User: How does this antibody Fv sit on its target, a bacterial DUF4258 domain-containing protein?

Target: MSDKAEPLHTIRALIEQKRYRIRIHAVQHMIKEGFTEDDIVSVMQSGRILENYHEEARCLILGYVTTAASSPTPLHVLCDHSNKDAVDIVTPYIPQKPWWRTETKRGRIQ

Starting design: VH: EVKLEESGGGLVQPGGSMKLSCAASGFTENLPFIDWVRQSPEKGLEWVAEIVSAPFGYATNYAESVKGRFTISRDDSRSVVYLQMNNLKPEDTGIYYCTGAQLFYWGQGTTLTVSS VL: DIVLTQSPASLAVSLGQRATISCRASESSSSGSSTTVNWFQQKAGQPPKFLIYANSKLLSGVPARFSGSGSGTDFSLIIHPVEEDDTAVYFCQQTYELPLTFGGGTKLEIK

Model: I number each chain sequentially and mark binder residues HC (heavy chain) or LC (light chain). All structures and outcomes here are model predictions, untested by experiment.

The HC covers target strands bearing Arg48, Leu50, Leu62 and Tyr64, with HC Asp35 and HC Glu50 forming salt bridges to that arginine. The LC reaches the target's helical residues Arg12, Glu16 and Asp38, along with Val65 and Thr66.

User: What does HC F56Y do?

Model: HC Phe56, in CDR-H2, rests against target Leu50 and Glu51. With tyrosine, predicted affinity decreases. The variant cannot be placed reliably, so its contacts are unknown, but the added hydroxyl may be costly to bury beside a leucine.

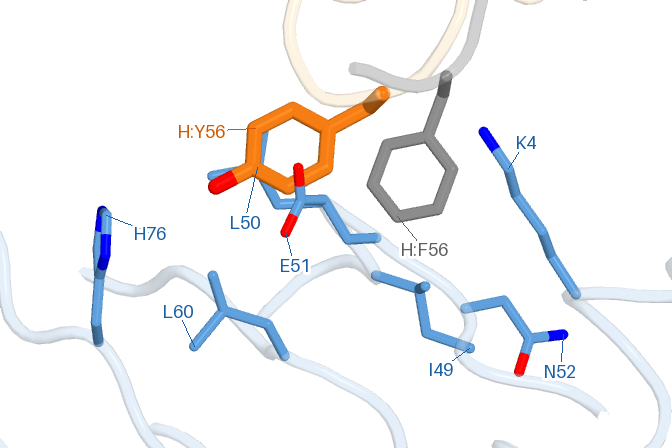
HC F56Y overlaid on the earlier pose near target Leu50 and Glu51, with the old side chain gray, the new orange and target residues blue. These views use one predicted model apiece and draw its polar contacts as dashes; a bond that most other predictions lack is treated as absent in the text.

User: And LC Y96S?

Model: LC Tyr96, in CDR-L3, lies against target Arg12 and hydrogen-bonds to it through its backbone. The variant is predicted to bind more weakly. Serine has the same backbone, so the missing ring is the likelier cause.

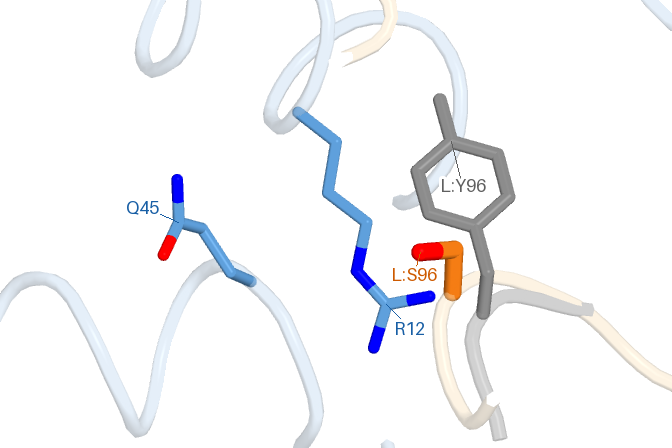
LC Y96S beside target Arg12 and Gln45.

User: What about HC P32L?

Model: HC Pro32, in CDR-H1, contacts target Leu62. Leucine is predicted to destabilize the complex. It is also hydrophobic, but lacks the ring that restricts proline's backbone and may shape this loop.

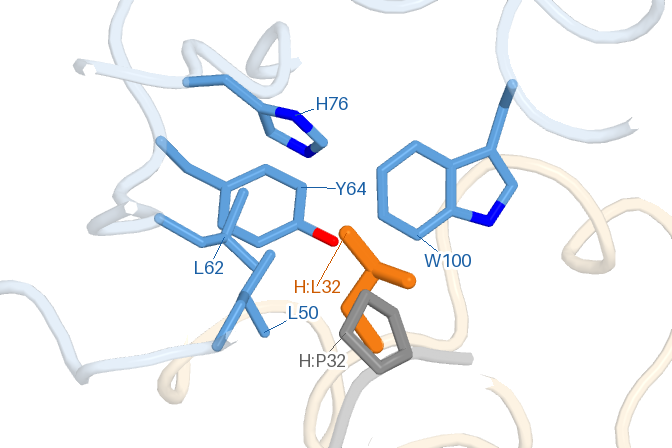
HC P32L near target Leu50, Leu62 and Tyr64.

User: Suppose HC P32V, HC F33E and LC L58F come together?

Model: HC Pro32 meets target Leu62, HC Phe33 nestles among target Arg48, Leu50 and Leu62, and LC Leu58 in CDR-L2 grazes target Thr66. By the model, this variant is less likely to bind. A charge beside the leucines could be unfavorable, though no edit is isolated.

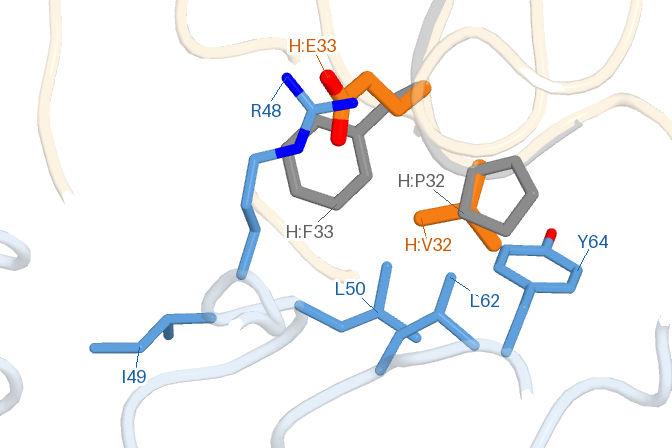
HC P32V and F33E laid onto the earlier pose, with target Arg48, Leu50 and Leu62.

User: How does LC T36S fare?

Model: LC Thr36, in CDR-L1, only brushes target Ser46. Predicted affinity decreases. Serine removes just a methyl group, and so faint a contact does not explain the result.

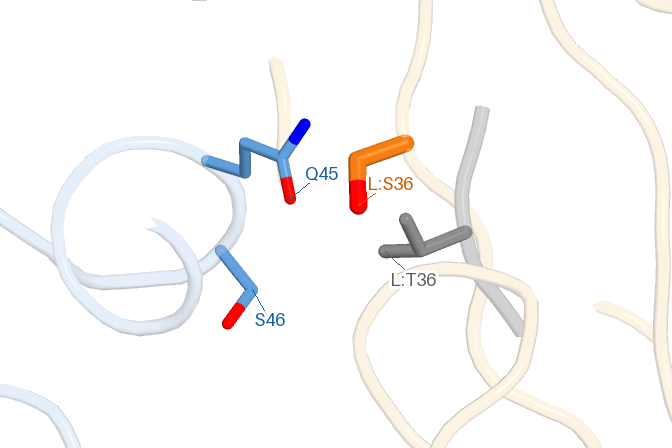
LC T36S next to target Gln45 and Ser46.

User: What happens with LC T95Y?

Model: LC Thr95, in CDR-L3, hydrogen-bonds to the backbone of target Ser46. The tyrosine variant is predicted to bind more weakly. A large, rigid ring may fit poorly so close to the target's main chain.

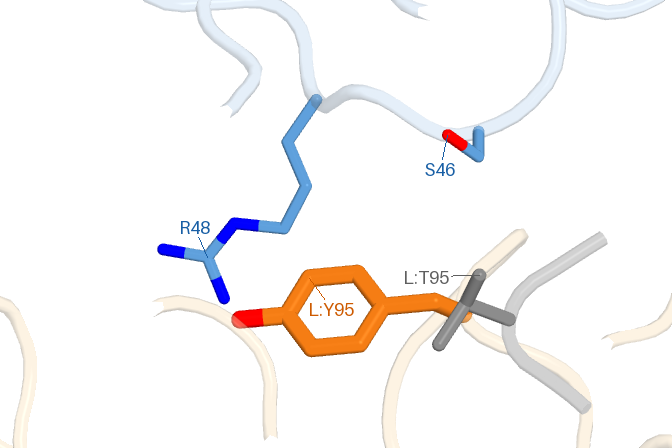
LC T95Y with target Ser46 and Arg48.

User: And HC F56L with LC Y53L and LC Y96D?

Model: HC Phe56 touches target Leu50 and Glu51, and LC Tyr96 meets target Arg12. LC Tyr53, a framework residue, lies along target Val65 and Thr66, hydrogen-bonding to the latter. Together the edits are predicted to destabilize the complex. Each removes an aromatic ring, so lost contact surface is plausible, but their shares cannot be separated.

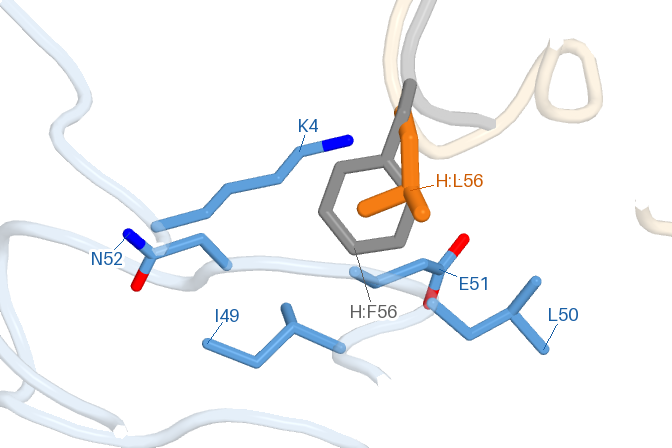
HC F56L superimposed on the earlier pose near target Leu50 and Glu51.

User: What does HC A101G change?

Model: HC Ala101, in CDR-H3, sits against target Tyr64. With glycine, the model rates the design less likely to bind. Losing the methyl group may leave a gap by the ring and loosen the loop.

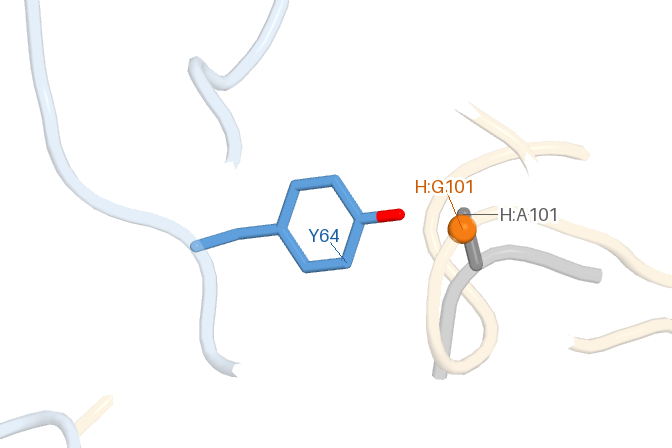
HC A101G beside target Tyr64.

User: How about HC F56N, LC S31Y and LC A54Q?

Model: HC Phe56 covers target Leu50 and Glu51, LC Ser31 in CDR-L1 contacts target His9, and LC Ala54 in CDR-L2 skims target Ser42. Predicted affinity decreases. Losing the phenylalanine may contribute, as the earlier replacements suggest, although either larger LC side chain could also interfere.

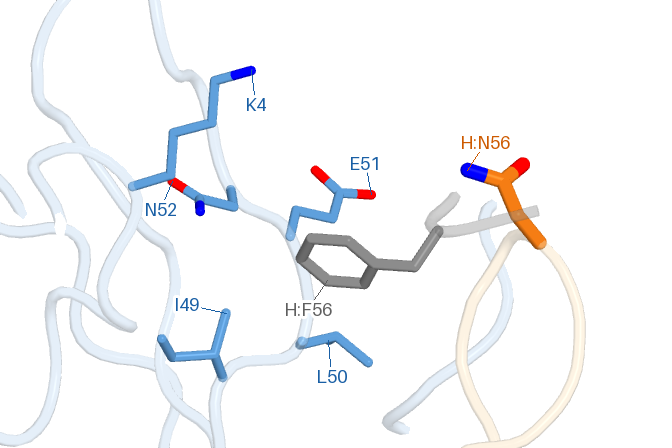
HC F56N near target Ile49, Leu50 and Glu51.

User: And HC T28Q?

Model: HC Thr28, in CDR-H1, makes marginal contact with target Lys97. This variant is predicted to bind more weakly. The contacts offer no clear reason.

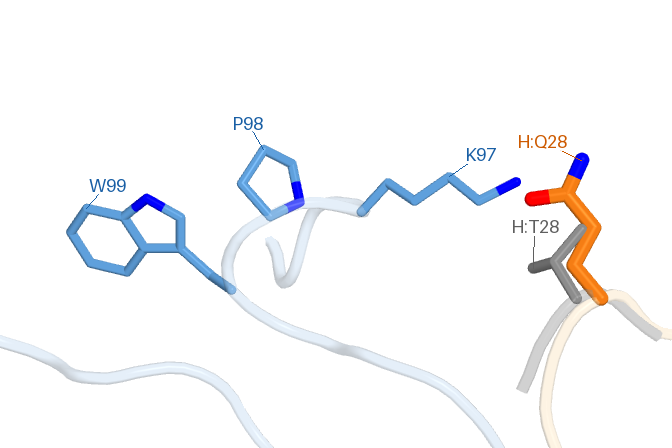
HC T28Q with target Lys97, Pro98 and Trp99.

User: What comes of HC D35T, HC A101V and LC S30A?

Model: HC Asp35, in CDR-H1, pairs with target Arg48, HC Ala101 abuts target Tyr64, and LC Ser30 in CDR-L1 grazes target His9. The combination is predicted to destabilize the complex, so the starting sequence remains the best design so far. The lost salt bridge or crowding by valine could be responsible.

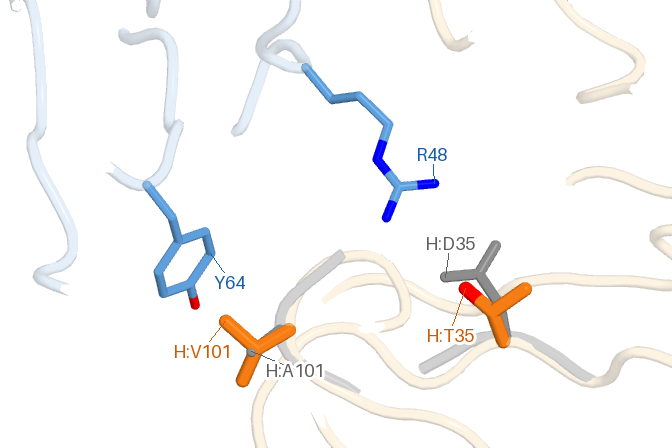
HC A101V and D35T overlaid on the earlier pose, with target Arg48 and Tyr64.

User: What about HC L31Q, HC F33I and LC T95Q?

Model: HC Leu31, in CDR-H1, has no consistent target contact. HC Phe33 lies among target Arg48, Leu50 and Leu62, and LC Thr95 bonds to the backbone of target Ser46. Predicted affinity increases greatly, and this becomes the best design so far, with all three edits carried forward.

The binder shifts on the target. HC Ile33 keeps contact with target Arg48 and Leu62 and now meets Tyr64, also hydrogen-bonding to it through its own backbone. HC Gln31 brushes target Trp100, and LC Gln95 rests on target Ser46 without the old hydrogen bond.

Elsewhere, HC Glu29 reaches target Pro74, while HC Glu50 and HC Val52 close against target Arg48. In exchange, HC Pro32 leaves target Leu62, HC Phe56 leaves target Leu50, and HC Gln102 loses its bond to the backbone of target Leu62. The smaller, branched isoleucine may allow this new seating, but no single edit can take the credit.

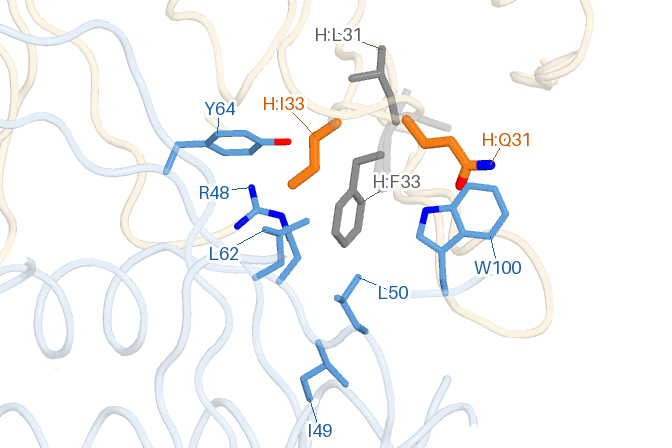
HC F33I and L31Q with target Arg48, Leu62, Tyr64 and Trp100.

User: On that design, what does HC E50L do?

Model: HC Glu50, in CDR-H2, presses against target Arg48 and forms a salt bridge with it. The leucine variant is far less likely to bind, by the model. No dependable structure emerges, but leucine would presumably leave the arginine's charge less well compensated within the interface.

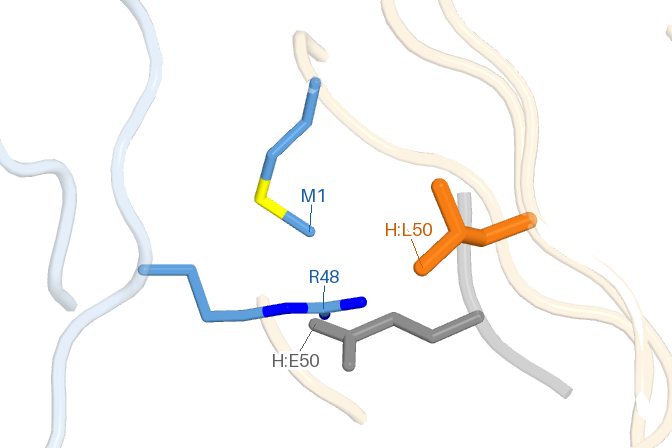
HC E50L near target Met1 and Arg48.

User: And HC I33K?

Model: HC Ile33 sits among target Arg48, Leu62 and Tyr64. Predicted affinity decreases sharply. Lysine probably brings a positive charge into a largely hydrophobic spot, next to an arginine that would repel it.

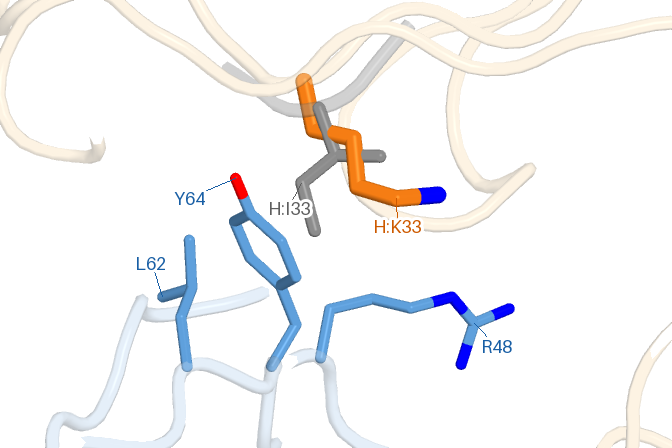
HC I33K laid onto the earlier pose among target Arg48, Leu62 and Tyr64.

User: How does HC P32T fare?

Model: HC Pro32 now only skims target Tyr64. Threonine is predicted to destabilize the complex severely. With so little direct contact at stake, loop shape is the likelier explanation, which also fits the leucine and valine variants.

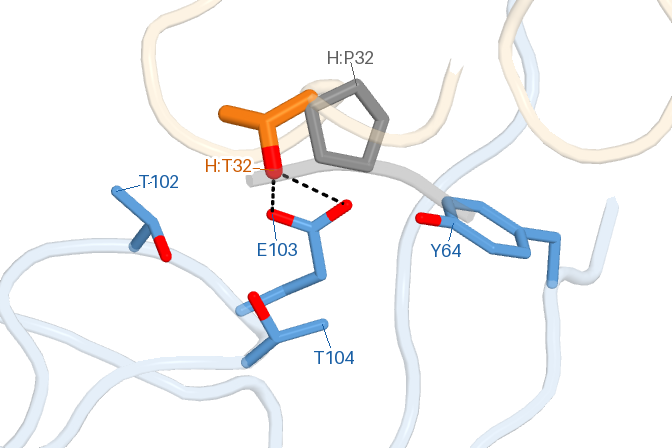
HC P32T with target Tyr64, Thr102 and Glu103.

User: What of HC I33Y, LC S30A and LC L100I?

Model: HC Ile33 contacts target Arg48, Leu62 and Tyr64. LC Ser30 lightly meets target His9, as LC Leu100 in CDR-L3 does target Arg48. The variant is predicted to bind much more weakly than the best design so far. An aromatic ring may be too bulky for the shifted pose, though the LC edits could contribute.

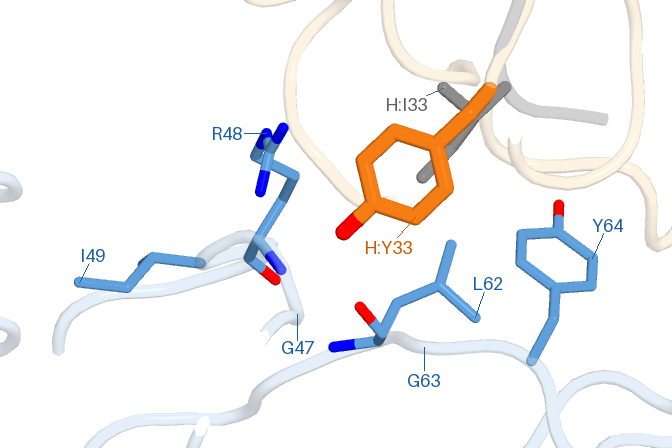
HC I33Y superimposed on the earlier pose, with target Arg48, Leu62 and Tyr64.

User: And HC F104W?

Model: HC Phe104, in CDR-H3, lies against target Tyr64, Thr66 and Pro72. With tryptophan, the design is predicted to bind more tightly, and the edit is kept. The new ring still meets target Tyr64 and Pro72 but trades Thr66 for Val65. The broader indole probably covers this hydrophobic patch better.

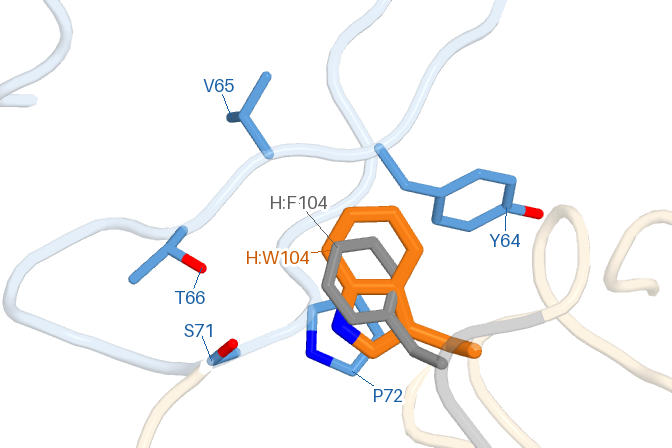
HC F104W beside target Tyr64, Val65, Thr66 and Pro72.

User: Which design is best overall?

Model: The one carrying HC L31Q, HC F33I, HC F104W and LC T95Q. It is predicted to bind far more tightly than the start, with moderate confidence in the modelled interface.

Final design: VH: EVKLEESGGGLVQPGGSMKLSCAASGFTENQPIIDWVRQSPEKGLEWVAEIVSAPFGYATNYAESVKGRFTISRDDSRSVVYLQMNNLKPEDTGIYYCTGAQLWYWGQGTTLTVSS VL: DIVLTQSPASLAVSLGQRATISCRASESSSSGSSTTVNWFQQKAGQPPKFLIYANSKLLSGVPARFSGSGSGTDFSLIIHPVEEDDTAVYFCQQQYELPLTFGGGTKLEIK

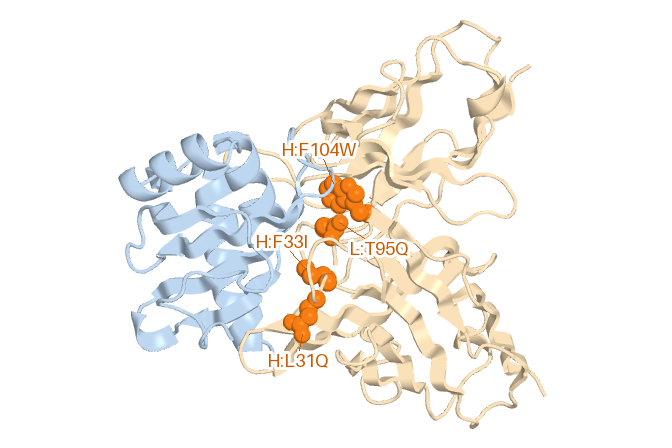
The whole final complex, with the target pale blue, the binder pale orange and side chains that differ from the start as orange spheres.

User: So what does this target want from a binder?

Model: The predictions favor a close fit around target Arg48 and Tyr64. That means an acid at HC 50 for the arginine, a small alanine at HC 101 against the tyrosine, and a broad aromatic at HC 104 extending to target Val65 and Pro72. A branched hydrophobic residue at HC 33 spans the arginine and tyrosine, although isoleucine's gain appears only alongside glutamines at HC 31 and LC 95.

They also favor keeping HC Pro32, probably for loop shape, and, judging from the starting pose, the rings of HC Phe56 and LC Tyr96. LC Tyr53 against target Val65 and Thr66, and LC Lys57 paired with target Asp38 and Asp39, extend the modelled interface, though neither is varied alone.

The predictions argue against a charge or an aromatic ring at HC 33, tyrosine at LC 95, and removing the acid that faces target Arg48.